# Shaping a nanobody against a TipAS domain

The target is a TipAS antibiotic-recognition domain-containing protein from Streptococcus hyointestinalis, possibly just one domain of it.

Target sequence: MLSYTKEEVLAFQKEAKEKWGDTEAYQDFAKRTQEELPSAVDDLRLLFASFGRMQDLPADTEEVQAQVKALKDYISEHFYECTDDILKGLGELYVTDQRFTDFIDQSGGRGTANYVNKAIAIYVK

The binder is a 117-residue nanobody with three binding loops, CDR1 to CDR3.

Starting sequence: QVQLQESGGGLVQPGGSLRLSCAASGSTDSIARIGWYRQAPGKQRELVAAILRDGTTLYADSVKGRFTISRDNAKNTVYLQMNSLKPEDTAVYYCTAGLLRKLSQYWGQGTQVTVSS

The predicted pose of the binder on its target:
């Protein structure tokens, strides 16, 4: 099981800021996770593990789309207001930033980040 | 200001079943999710199951298919049905509650589950 120190979390936030630092979503995320990120990591790990178990379903199925809503609602309830535009941007980030890709694929297995992005793209159409 | 009370732990043989309960009291309207962690001696704590505000359930791969989390809103109680128990499931199980707009979790005192022949 991966475990993150406070220093590793702060370094990750710094690097994410360099990539996404202009967005309101990143600003809200950084404020809320600075002191509490380790607890949310476990929840997100299981959310992405659920996507990993669904990879042999078409991404447009009701079960997969319900899981996208669960992810969106989790982010809104625990991090920041997650609009459809923000969710779309997060899905793209999951496949363009190797650190997010690695976390998600460690959580749900190979290909999970790509699958989540596909499912999000369908959800936000 | 949430209080969590676990119950239902105990000793059981491999292959057996137990049902854990987590009764929540206090400011329960602020709860966004309830979950179960476990910690075996010498190991790190592990989230094994959670139920989100909308009823979505989450499971660790190690328990998926054997454990079922459910909620009774009338009793403010969350259950963890644990079937097909293995010695590897031996741990202290902690009920946890995540509050709206918080990333950290409130914790119960824990209940021991021992799976041994």
């Amino acid at each position: 099981m991966l475990s993150y120190t406070k220093e590793e979390v702060l370094a990750f936030q710094k690097e994410a800021k360099e990539k996404w630092g202009d967005t309101e979503a990143y600003q809200d995320f950084a404020k809320r996770t600075q002191e509490e990120l380790p607890s949310a990591v476990d929840d997100l790990r299981l959310l992405f593990a659920s996507f990993g178990r669904m990879q042999d379903l078409p991404a447009d199925t009701e079960e997969v789309q319900a899981q996208v809503k669960a992810l969106k609602d989790y982010i809104s309830e625990h991090f920041y207001e997650c609009t459809d535009d923000i969710l779309k941007g997060l899905g793209e980030l999951y496949v363009t930033d190797q650190r997010f890709t690695d976390f998600i694929d460690q959580s749900g297995g190979r290909g999970t980040a790509n699958y989540v992005n596909k499912a999000i793209a369908i959800y936000v159409k | 200001q949430v209080q969590l009370q676990e119950s239902g732990g105990g000793l059981v043989q491999p292959g057996g079943s137990l049902r854990l309960s987590c009764a929540a009291s206090g400011s329960t309207d602020s709860i966004a999710r309830i979950g179960w962690y476990r910690q075996a001696p010498g190991k790190q704590r592990e989230l094994v199951a959670a139920i989100l505000r909308d009823g979505t359930t989450l499971y660790a791969d190690s328990v998926k298919g054997r454990f079922t989390i459910s909620r009774d809103n009338a009793k403010n109680t969350v259950y963890l049905q644990m079937n097909s128990l293995k010695p590897e499931d031996t741990a202290v199980y902690y009920c946890t509650a995540g509050l709206l707009r918080k990333l950290s979790q409130y914790w119960g005192q824990g209940t021991q589950v021992t799976v041994s022949s």

Numbering runs sequentially along each chain, without an antibody scheme. All structures and binding outcomes here are computational estimates, and none has been measured.

The site is mostly helical. It combines acidic residues (Asp42, Asp43, Glu77), leucines (Leu46, Leu47) and rings (Tyr74, His78, Phe79). Each mutant is built from and compared with the template, meaning the best design so far.

## The loops around target Glu77 and Asp43

Binder Arg101 shares a backbone hydrogen bond with target Glu77 and bonds to the backbone of Ser76, while lying near the positive Arg32. Binder Gln105 only grazes target Ser39 and Asp43. If we change Arg101 to Gly and Gln105 to His, does binding go down?

Prediction: No, it goes up sharply, and this mutant becomes the template. Gly101 keeps the Glu77 bond, while His105 rests against Ser39 and hydrogen-bonds to Asp43. Binder Leu52 also gains contact with target Tyr74, and the backbone of binder Leu99 bonds to target His78. Relief of charge repulsion and the new histidine bond may both help, but their shares cannot be separated.

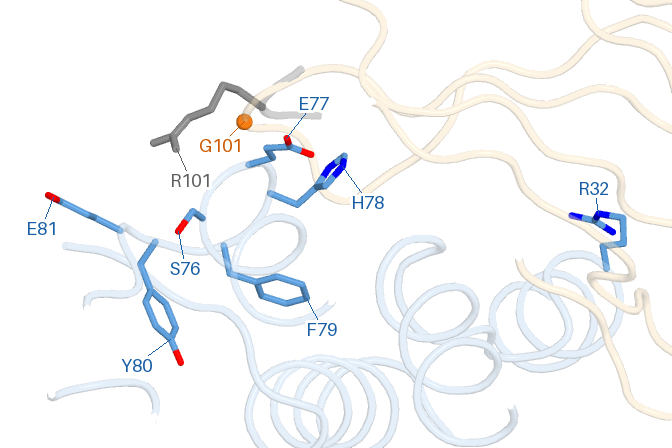
Arg101 to Gly near target Arg32, Ser76 and Glu77, with the old side chain gray, the new residue orange and the target blue. These views use one predicted model apiece and draw its polar contacts as dashes; some don't hold up in repeat predictions, and the text doesn't count them.

Binder Arg53 and Leu100 both lean on target Glu77. Does changing Arg53 to Tyr and Leu100 to Asn leave binding increased, decreased or unchanged?

Prediction: Greatly decreased. The model finds no reliable placement for the binder. Losing a positive charge beside the glutamate could matter, as could losing leucine's nonpolar surface.

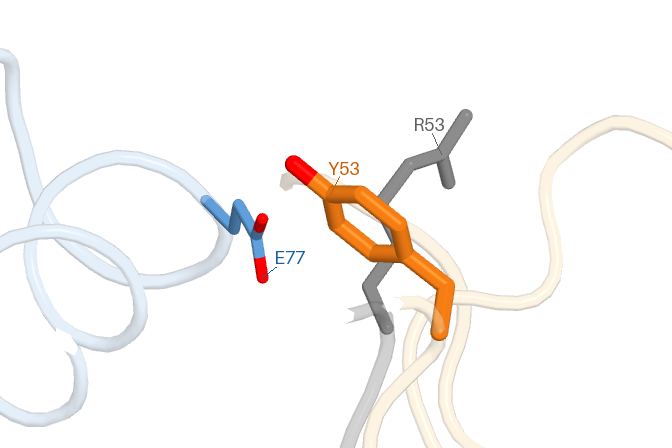
Binder Arg53 to Tyr beside target Glu77, overlaid on the template's pose.

Binder Arg33 forms a salt bridge with target Asp43, and the backbone of binder Tyr59 bonds to target Arg53. Is Arg33 to Lys with Tyr59 to Ile a good or bad idea for binding?

Prediction: A bad idea; binding drops steeply, and the pose becomes uncertain. Lysine keeps the charge but may not match arginine's reach and hydrogen bonding. The branched isoleucine could also be responsible.

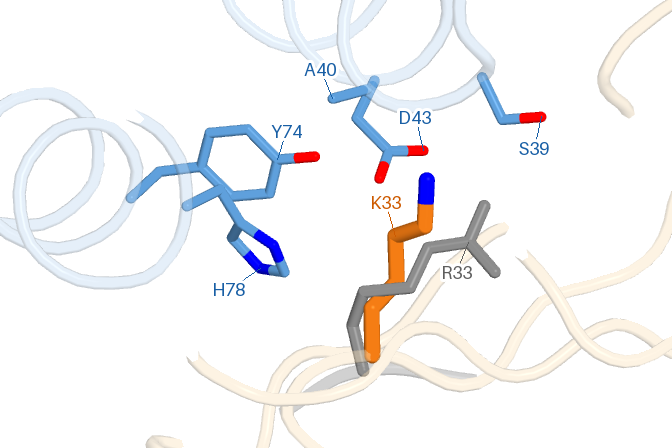
Binder Arg33 to Lys near target Asp43, Tyr74 and His78, overlaid on the template's pose.

## CDR3 against target His78 and Phe79

Binder Lys102 hydrogen-bonds to target His78 through its backbone. What affinity change is expected for Lys102 to Gly?

Prediction: A large decrease, with no dependable pose. Glycine can make the same backbone bond, so the contact alone does not explain this. Its flexibility may unsettle the loop, especially next to Gly101.

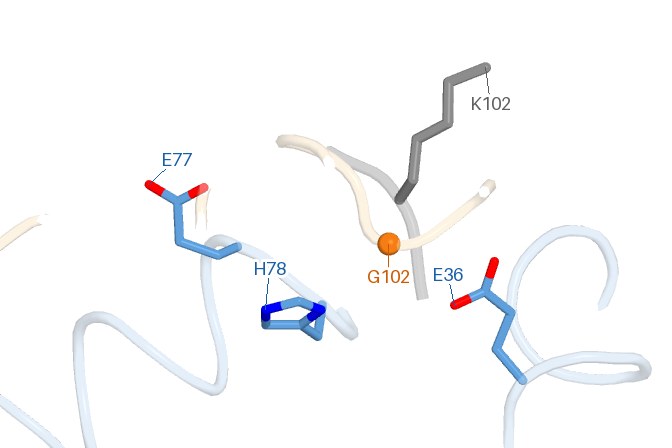
Binder Lys102 to Gly near target Glu36, Glu77 and His78.

In the template, binder Leu103 nestles against target Ala40, His78 and Phe79, and shares backbone bonds with Ser39 and Ala40. If we change Leu103 to Ser, does binding go down?

Prediction: Yes, it drops a long way. Ser103 touches target Phe29 in place of those partners, and binder Leu99 loses its bond to His78. A small polar side chain probably cannot fill this largely nonpolar space.

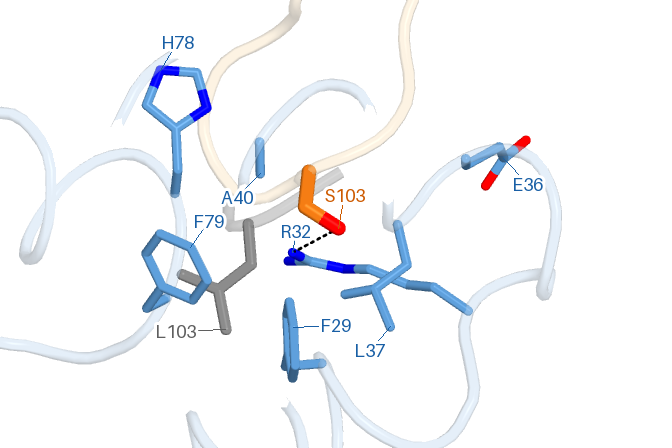
Binder Leu103 to Ser among target Phe29, Ala40, His78 and Phe79.

Binder Leu99 bonds through its backbone to target His78, which Leu103 also touches. How would you classify binding after Leu99 to Tyr and Leu103 to Phe: increased, decreased or unchanged?

Prediction: Decreased, and heavily. No convincing complex emerges. Phenylalanine keeps position 103 hydrophobic, but either new ring may be too bulky for its space.

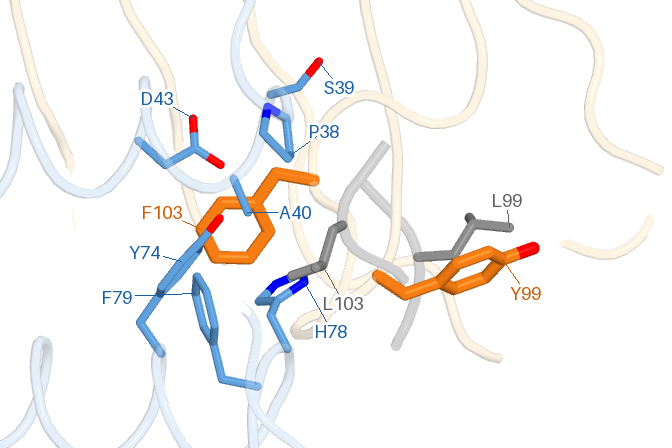
Binder Leu99 to Tyr and Leu103 to Phe near target Ala40, His78 and Phe79, overlaid on the template's pose.

## Contacts from target Ser39 to Tyr74

Binder Leu52 lies against target Tyr74, while binder His105 touches Ser39 and bonds to Asp43. Would Leu52 to Val with His105 to Gln be a good move or a bad one?

Prediction: A bad one; affinity falls sharply and the binder's position is unresolved. The shorter valine may miss Tyr74, and glutamine made only glancing contact in the starting design. Either could account for the loss.

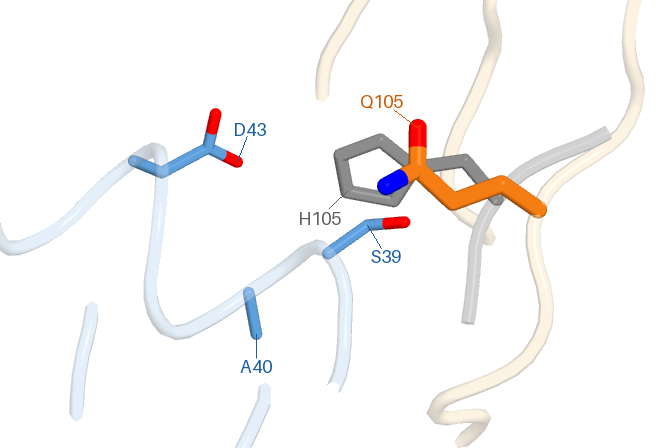
Binder His105 to Gln near target Ser39, Ala40 and Asp43, overlaid on the template's pose.

Return to binder Leu99, bonded to target His78, and Leu103, bonded to Ser39 and Ala40. What should happen to affinity with Leu99 to Tyr and Leu103 to Pro?

Prediction: A large decrease, without a trustworthy pose. Proline has no backbone NH to donate, which could break the pairing at 103. However, both mutants carrying Tyr99 fare poorly, so the tyrosine may be enough.

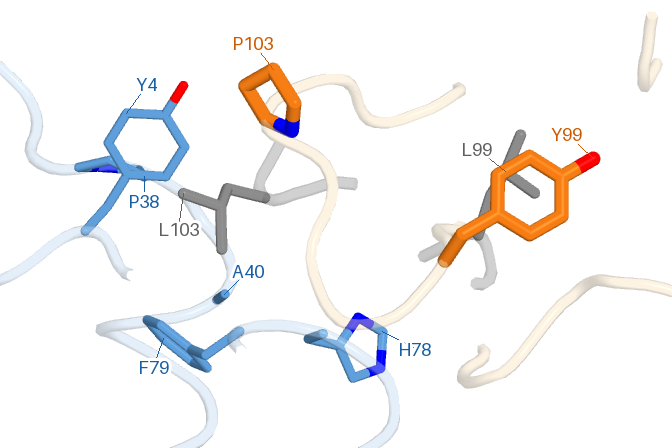
Binder Leu99 to Tyr and Leu103 to Pro near target Ala40, His78 and Phe79, overlaid on the template's pose.

Take binder Leu52 on target Tyr74 again, and His105 at Ser39 and Asp43. If we introduce Leu52 to Glu and His105 to Ser, does binding weaken?

Prediction: Yes, greatly, and the model cannot settle on a pose. Glutamate brings negative charge to a nonpolar contact near target Glu77, and serine may be too short to reach Asp43.

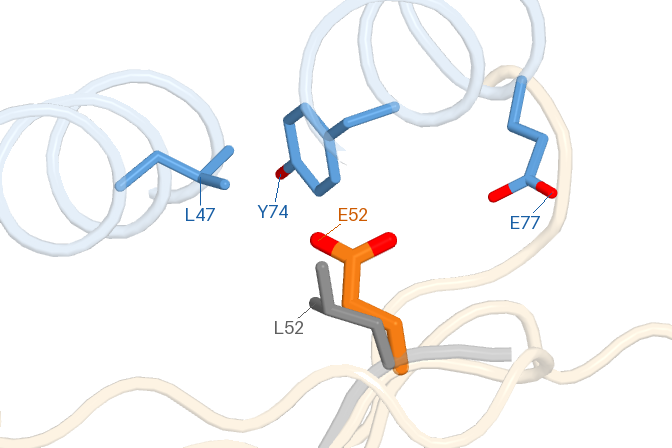
Binder Leu52 to Glu near target Leu47, Tyr74 and Glu77, overlaid on the template's pose.

Binder Ala32 brushes target Glu77 and His78, while Leu103 sits against Ala40, His78 and Phe79. With Ala32 to Thr and Leu103 to Asn, is binding increased, decreased or unchanged?

Prediction: Strongly decreased. The binder adopts a different pose, in which Thr32 has no lasting target contact. Asn103 hydrogen-bonds to target Glu36 and Glu77 and touches His78. As with serine, a polar residue seems unable to hold leucine's place, though Thr32 may contribute.

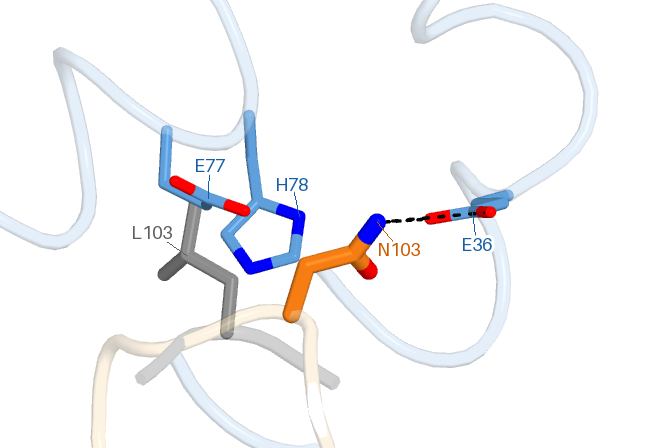
Binder Leu103 to Asn near target Glu36, Glu77 and His78, with the template overlaid on the new pose.

## The target's Pro38–Ser39 edge and the surrounding loops

Binder Ser104 makes only slight contact with target Ser39. Ser104 to Asn: good idea or bad?

Prediction: A good idea; affinity rises, and this mutant becomes the template. Asn104 rests on target Pro38 and hydrogen-bonds to both the backbone and side chain of Ser39. Binder His105 adds a backbone bond to Ser39 too. The longer amide probably reaches partners that serine cannot.

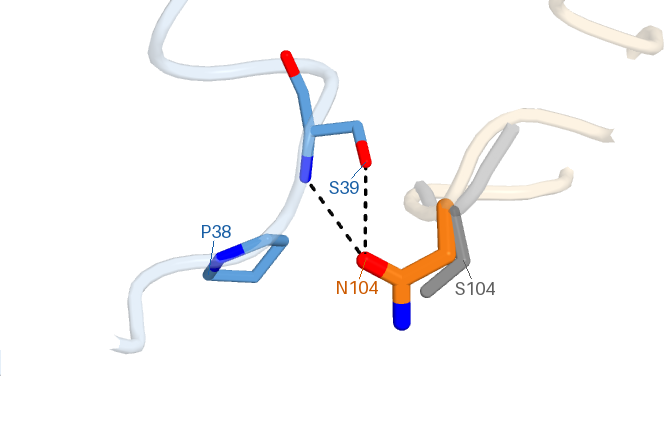
Binder Ser104 to Asn beside target Pro38 and Ser39.

Binder Asp29 has no lasting target contact, and Lys102 still bonds through its backbone to target His78. What affinity change do you expect from Asp29 to Ser with Lys102 to Gly?

Prediction: A large decrease. Ser29 makes no stable contact either, and Gly102 keeps its bond. Yet binder Leu99 and His105 lose their backbone bonds to target His78 and Ser39, respectively. Together with the earlier single mutation, this suggests that glycine at 102 loosens CDR3.

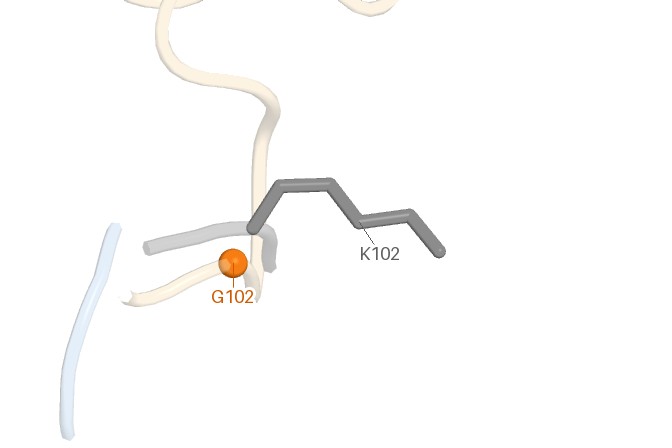
Binder Lys102 to Gly, with no target residue close enough to be drawn.

Binder Ile34 makes no steady contact with the target, and binder Asp54 lies near the similarly negative target Asp73. If we change Ile34 to Thr and Asp54 to Gly, does binding go down?

Prediction: No, it goes up, making this mutant the template. Neither new residue holds a contact with the target, but binder Ala32 now settles against target His78. Removing the repulsion is a plausible cause, although Thr34 may help indirectly by adjusting CDR1.

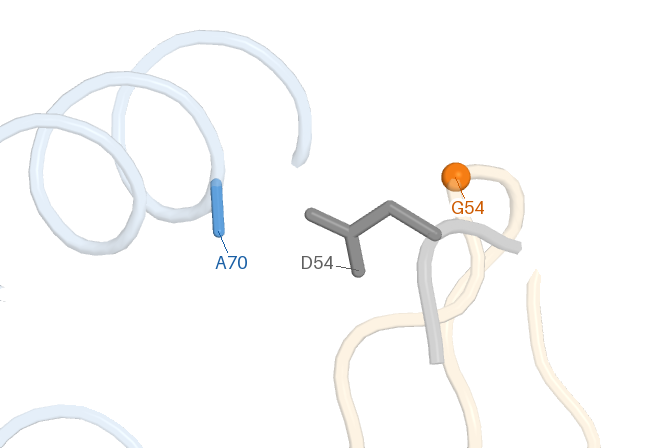
Binder Asp54 to Gly near target Ala70.

Binder His105 now touches target Ser39, bonds to it through its backbone, and also bonds to Asp43. Does His105 to Pro increase binding, decrease it or leave it unchanged?

Prediction: It decreases it greatly. Pro105 still touches Ser39 but makes neither hydrogen bond. Binder Leu99 loses its bond to His78, and Leu103 loses its Pro38 contact and backbone bond with Ser39. Proline lacks histidine's hydrogen-bond donors and probably distorts the neighboring backbone.

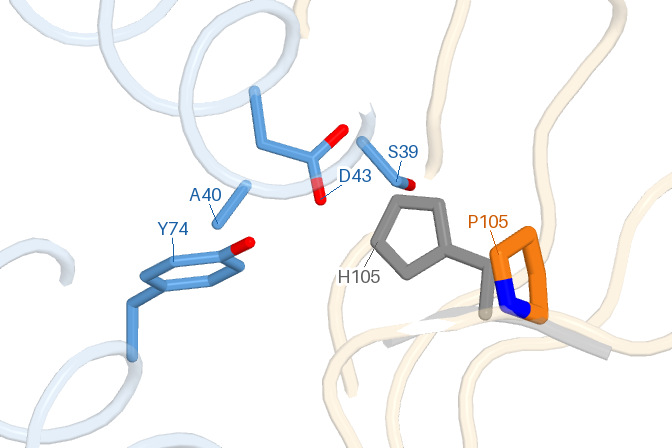
Binder His105 to Pro near target Ser39, Ala40 and Asp43.

Binder Leu52 touches target Tyr74, and binder Leu58 covers target Leu46 and Leu47. Are Leu52 to Arg and Leu58 to Asp, taken together, good or bad for binding?

Prediction: Bad; binding drops steeply, leaving no credible pose. Both mutations put charges into hydrophobic contacts, where shedding water is likely to be costly.

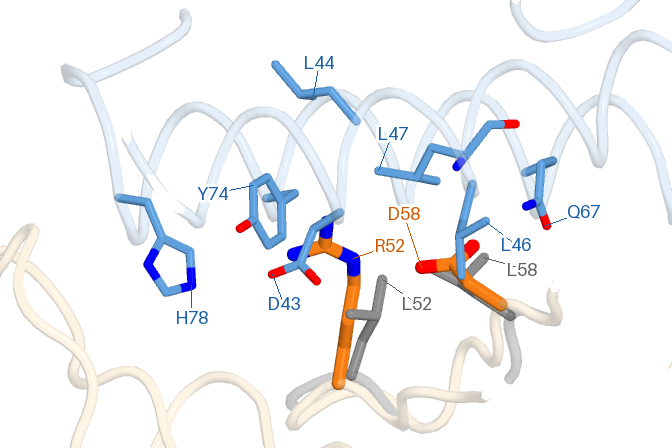
Binder Leu52 to Arg and Leu58 to Asp near target Leu46, Leu47 and Tyr74, overlaid on the template's pose.

## What this target asks of a binder

The best design carries Ile34 to Thr, Asp54 to Gly, Arg101 to Gly, Ser104 to Asn and Gln105 to His. Its modelled interface is confident, and its predicted binding is far better than that of the starting design.

Final sequence: QVQLQESGGGLVQPGGSLRLSCAASGSTDSIARTGWYRQAPGKQRELVAAILRGGTTLYADSVKGRFTISRDNAKNTVYLQMNSLKPEDTAVYYCTAGLLGKLNHYWGQGTQVTVSS

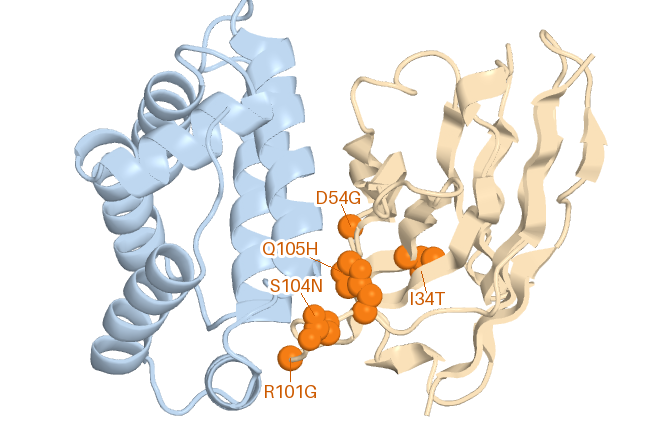
The final complex, with the target pale blue, the binder pale orange and side chains that differ from the start as orange spheres.

The predictions favor a CDR3 whose backbone at positions 99 and 101 to 103 bonds to target Glu77, His78, Ser39 and Ala40. They favor leucine at binder 103 to fill the space by target Phe29, His78 and Phe79. Next to it, they favor polar side chains with enough reach: Asn104 for target Ser39 and His105 for Asp43.

The favored design also keeps binder Leu52 on target Tyr74, Leu58 on Leu46 and Leu47, and Arg33 paired with Asp43. Binder Arg53 and Leu100 flank target Glu77. These positions are changed only in double mutants, so their individual importance is less certain. Binder Tyr37, Leu47 and Asp61 add framework contacts with target Asp42, Leu46 and Arg53 but are never tested.

The predictions argue against glycine at binder 102, serine at 103 and proline at 105. More tentatively, they discourage large rings at 99 or 103, charges at 52 or 58, and like charges facing the target from 54 or 101.